Interviewer: A glutamate sits amid an acidic patch on our target, acyl carrier protein from Streptomyces.

The target sequence: MSTIKEQVIQLIATQLGVKEQEVTPEKSLVDDLGADSEDTLELKVVLEDHFGIVIPDEEAERIRTVQHAINYAMASR

The starting minibinder: MRRLRGRRGRRRLRERRGRRARPIIKAEKRPLRKIERRLIARAASIREVREIRRIYVRIMMEVTIIIMRIFA

Structure prediction before any mutation:
Amino acid sequence: MSTIKEQVIQLIATQLGVKEQEVTPEKSLVDDLGADSEDTLELKVVLEDHFGIVIPDEEAERIRTVQHAINYAMASR
Amino acid sequence: MRRLRGRRGRRRLRERRGRRARPIIKAEKRPLRKIERRLIARAASIREVREIRRIYVRIMMEVTIIIMRIFA
């Protein structure tokens, strides 16, 4: 069974169309992985769907790096 | 303020096919997002909105996977 960290990394890689090995915690979604505004909106829905949660827009704006997404997912449990 | 001298080197070494795929991925997602928005506008509840968004994000992920495979 994969960890929350591994799951978030897999979701980001799939959503952005990048290799999983390029998705490391310190990477910026926008600056390093090439996400645009549509990608970030879709990633929010992907995380919500996978973890069964609702992410308010204000909280979503704070998710800027892979580590931020991992931290949010872990805290949502 | 700082110079970003390295950025051209990456593009010069031939950009990966994935970069060429991203404009195509965005174009293919656009009509799907239009349909999604129409369905959400007609939704009777927040539960229905979430279900529609869940369905469409999965379709868009499949579009991305397929296009990335074509450009691999």

What surrounds that glutamate?

Designer: It is the target's E42, near D36, E38 and D39. Binder helix 1 meets this patch with basic side chains, while helix 2 lies across the target's T14, V45, V46 and D49. All structures here are computed, and every change in binding is a model's assessment of the predicted interface, not a measurement.

Interviewer: How does the mutant R58Y/M68L fare?

Designer: On helix 2, R58 forms a salt bridge with the target's D49, and M68 rests on its G17. The mutant underperforms in silico and has no reliable pose. Losing the charge pair may matter, but the replacements cannot be separated.

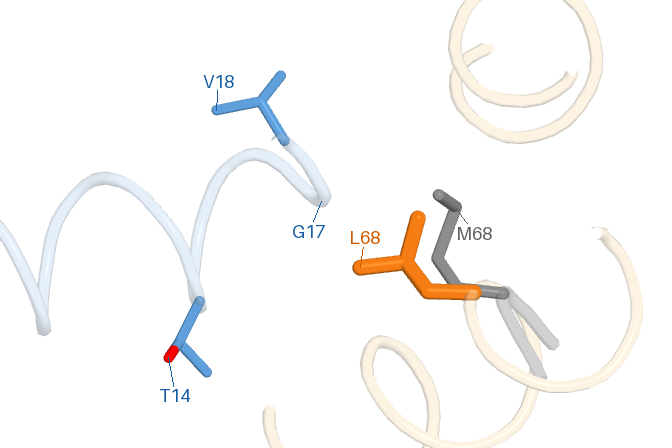
M68L laid onto the earlier pose near target T14, G17 and V18, with the old side chain gray, the new one orange and target residues blue. Here and below, any dashes link polar atoms that lie close in one sampled model; the text counts only contacts that most of the models share.

Interviewer: What about G18Q?

Designer: G18, in helix 1, has no lasting target contact. Predicted binding is improved, and this becomes the working design. Q18 just grazes the target's K19, so the gain may owe something to glutamine favoring a helix more than glycine does.

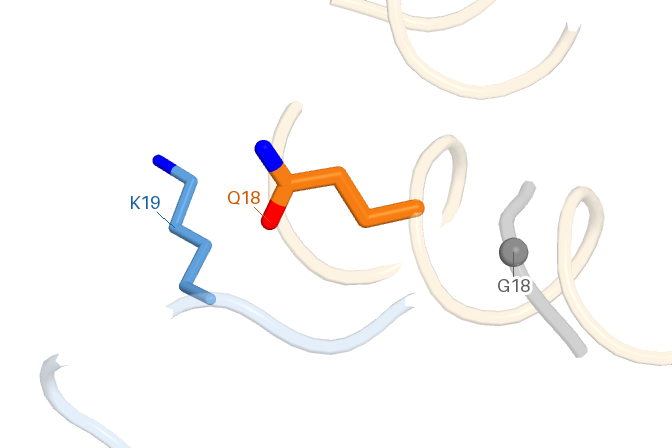
G18Q beside target K19.

Interviewer: And R50Y?

Designer: R50, in helix 2, holds nothing on the target steadily. This mutant is less likely to bind, by the model. The tyrosine only brushes the target's E48, D49 and G52, perhaps too little to repay losing a positive charge near acids.

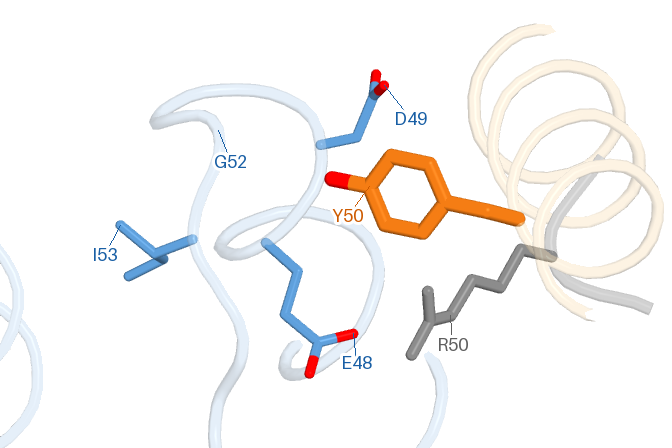
R50Y with target E48, D49, G52 and I53.

Interviewer: What happens with R54T?

Designer: R54, in helix 2, lies against the target's D49 and pairs with its charge. Predicted binding is sharply reduced, and the model cannot place the binder with confidence. Threonine probably lacks the necessary reach and charge.

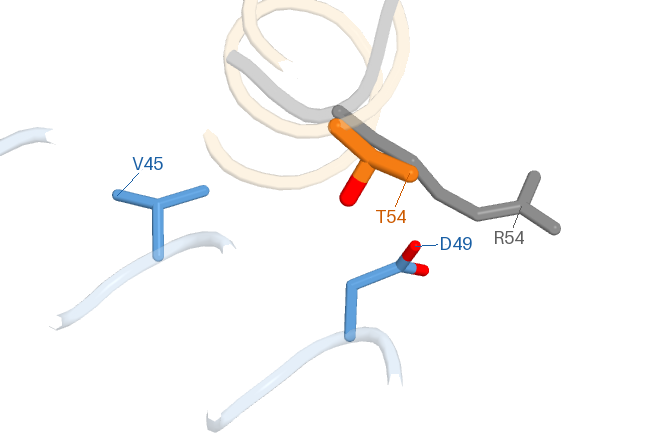
R54T near target V45 and D49.

Interviewer: And R54N, at the same position?

Designer: It replaces the same arginine on the target's D49, and underperforms by a wide margin in silico, with no dependable pose. Asparagine can donate hydrogen bonds, but a short, neutral polar group is apparently no substitute.

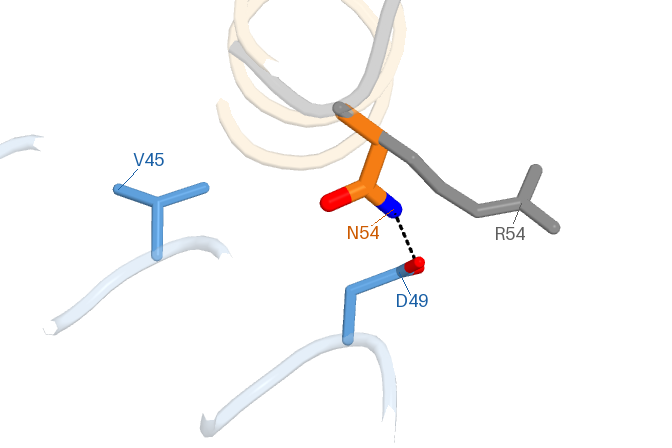
R54N near target V45 and D49.

Interviewer: How about R33E/R53W?

Designer: In helix 1, R33 leans on the target's E38 and bridges to its E42; in helix 2, R53 lies on its V45. By the model, binding is far less likely, and the docking is uncertain. An acid facing acids could repel, though the bulky tryptophan may also be responsible.

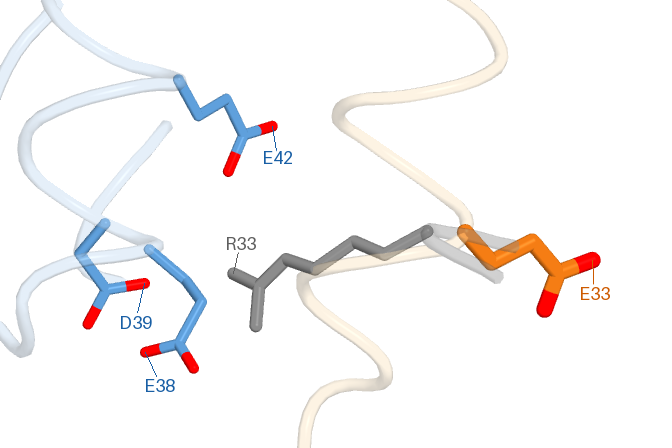
R33E facing target E38, D39 and E42.

Interviewer: What does K29H do?

Designer: K29, in helix 1, hydrogen-bonds to the backbone of the target's Q15 and forms a salt bridge with its E42. Predicted binding is greatly reduced, leaving no trustworthy pose. Histidine, shorter and mostly uncharged, probably cannot serve both partners.

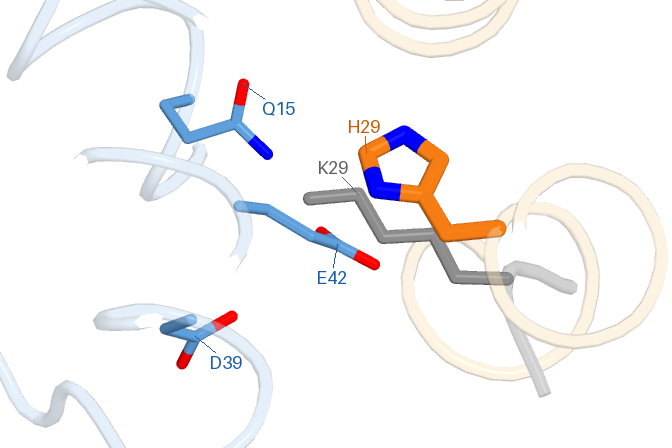
K29H with target Q15, D39 and E42.

Interviewer: And K29E/R58G?

Designer: Those remove the lysine's links to the target's Q15 and E42, and the arginine's to its D49. The mutant heavily underperforms in silico, without a settled placement. Charge reversal, lost salt bridges and a helix-loosening glycine are all plausible causes.

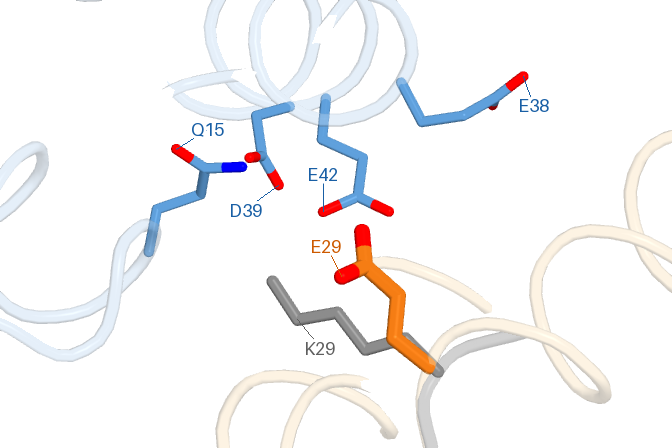
K29E laid onto the earlier pose near target Q15, E38, D39 and E42.

Interviewer: What about R33Q/R54L?

Designer: R33 engages the target's E38 and E42, and R54 its D49. This mutant is much less likely to bind, by the model, and its pose is doubtful. Other neutral residues at 54 do as poorly alone, so this says little about glutamine at 33.

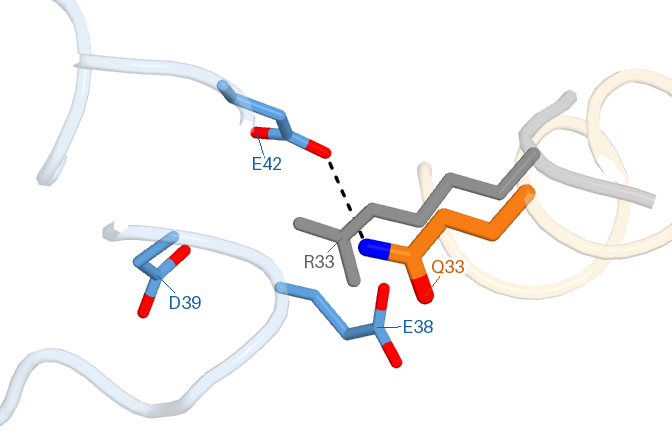
R33Q facing target E38, D39 and E42.

Interviewer: How does R37V compare?

Designer: R37, in helix 1, pairs with the target's E38. Predicted binding is steeply reduced, and no convincing complex emerges. Valine cannot make that salt bridge, and its branching may also strain the helix.

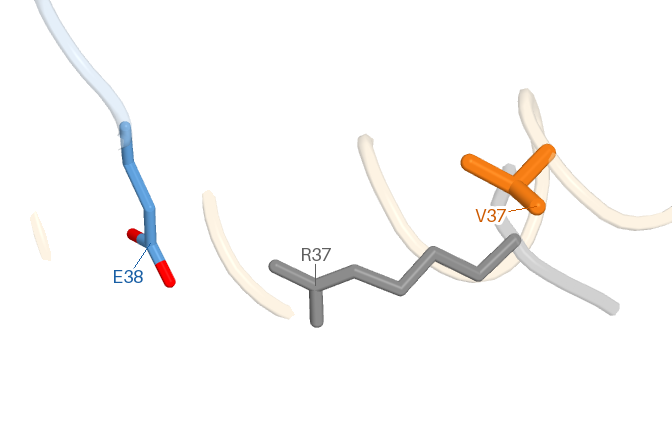
R37V near target E38.

Interviewer: And R8E?

Designer: R8, early in helix 1, makes no steady target contact. Predicted binding is essentially unchanged, so the working design keeps arginine. The glutamate finds no partner either, and is presumably too distant for its charge to matter.

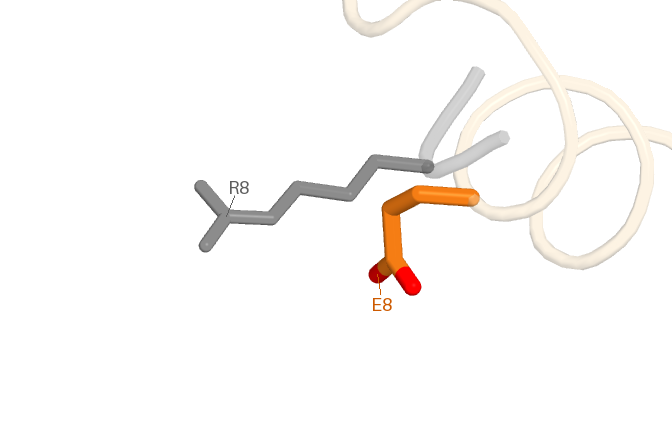
R8E, with no target residue close enough to draw.

Interviewer: What comes of R37W/T64Q?

Designer: R37 has its salt bridge to the target's E38, while T64, in helix 2, skims its T14, Q15 and G17. In silico the mutant underperforms severely, with no credible pose. That fits a need for charge at 37, although glutamine at 64 could contribute.

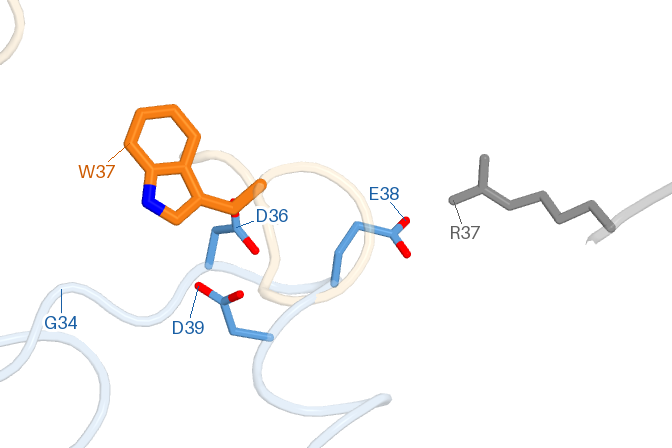
R37W laid onto the earlier pose near target G34, D36, E38 and D39.

Interviewer: What about M60Q?

Designer: M60, in helix 2, presses against the target's E42. This mutant strongly outperforms in silico and becomes the working design. Q60 hydrogen-bonds to E42, and an amide likely suits that carboxylate better than methionine's nonpolar chain. The gain comes even though binder K29 loses its bridge to E42 and binder E36 now sits near that like charge.

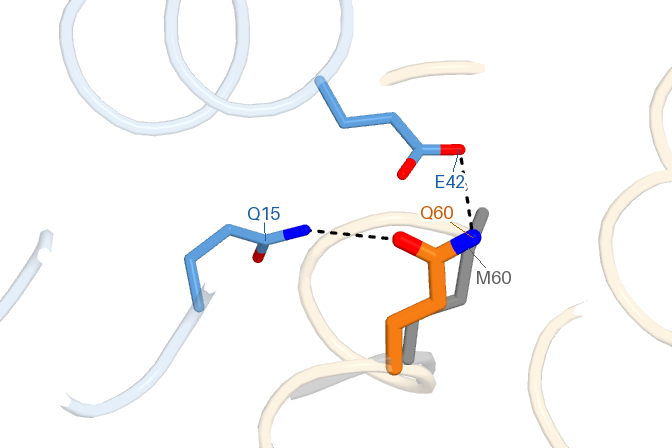
M60Q with target Q15 and E42.

Interviewer: And M68N?

Designer: M68 covers G17, in a target loop. Binding becomes far less likely, by the model, which finds no firm pose. Glycine leaves backbone exposed, and a long, flexible, nonpolar side chain may cover it better than a short polar one.

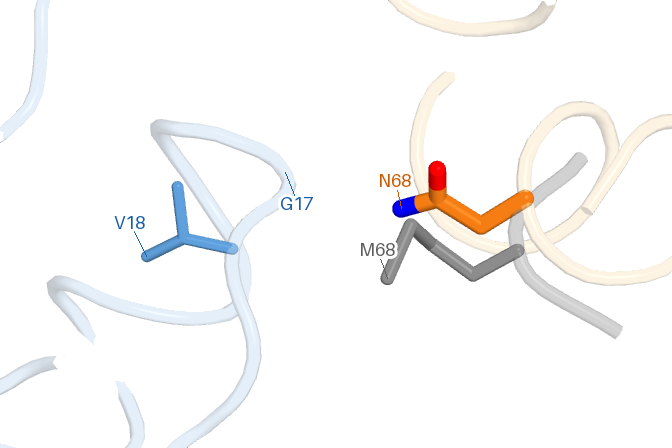
M68N near target G17 and V18.

Interviewer: How does Q60L fare?

Designer: Q60 carries the hydrogen bond to the target's E42. Predicted binding is reduced. Leucine merely rests against E42, and binder R54 no longer packs against the target's D49. As with methionine, a nonpolar side chain seems to leave the carboxylate less satisfied.

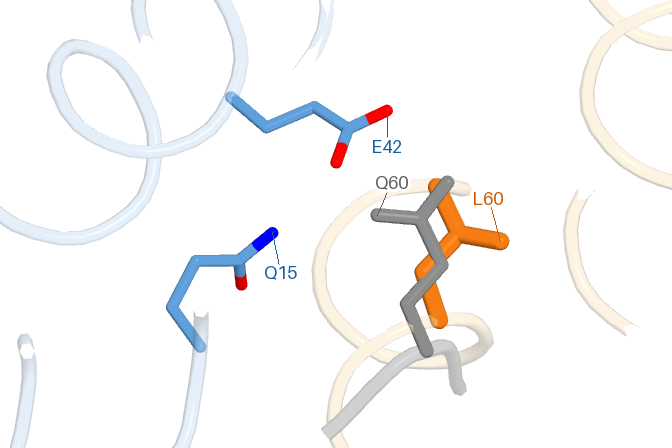
Q60L with target Q15 and E42.

Interviewer: And R20E/P23R?

Designer: Neither helix 1 residue touches the target consistently. The mutant outperforms in silico, and both replacements are kept. The new residues stay off the target too, so contacts don't explain the gain. Removing proline may steady the helix, but neither replacement is assessed alone.

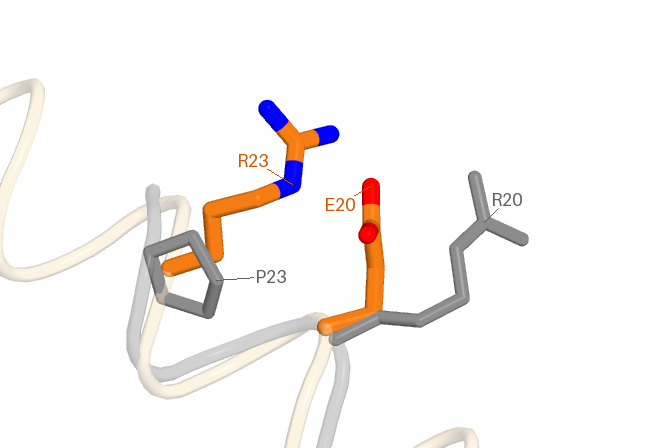
R20E/P23R, with no target residue close enough to draw.

Interviewer: Which design is best overall?

Designer: The one carrying G18Q/R20E/P23R/M60Q. Its predicted binding is greatly improved over the start, and its interface is confidently modelled.

Its sequence: MRRLRGRRGRRRLRERRQREARRIIKAEKRPLRKIERRLIARAASIREVREIRRIYVRIQMEVTIIIMRIFA

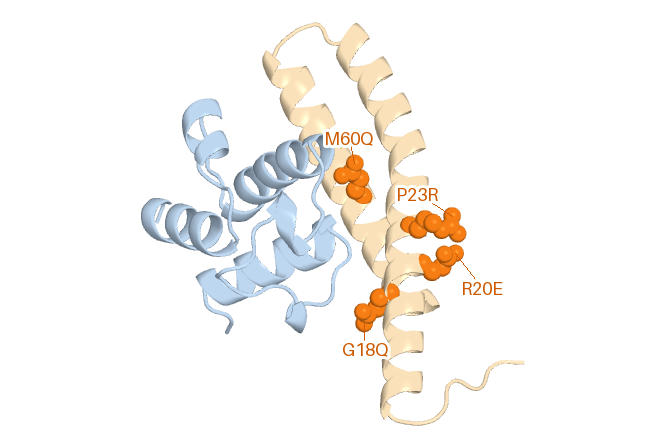
The final complex, with the target pale blue, the binder pale orange and side chains that differ from the start as orange spheres.

Interviewer: So what does this target want from a binder?

Designer: The predictions favor long, positive side chains facing its acids. In the final model, binder K26, K29 and R33 pair with the target's D39, with K26 also reaching D36 and R33 reaching E42. Binder R54 and R58 meet the target's D49, and R22 and K29 hydrogen-bond to its backbone. Single replacements support keeping K29, R54 and R37, although R37's salt bridge is absent from the final pose.

At binder position 60, they favor glutamine, a hydrogen-bond donor for the target's E42, over methionine or leucine. Nonpolar V57, M61, I65 and M68 on the binder cover the target's V45, V46, T14 and G17, though only M68 is probed directly. The predictions disfavor shortening or neutralizing the basic residues at the interface, putting asparagine at 68 and, more tentatively, leaving glycine at 18 or proline at 23 in helix 1.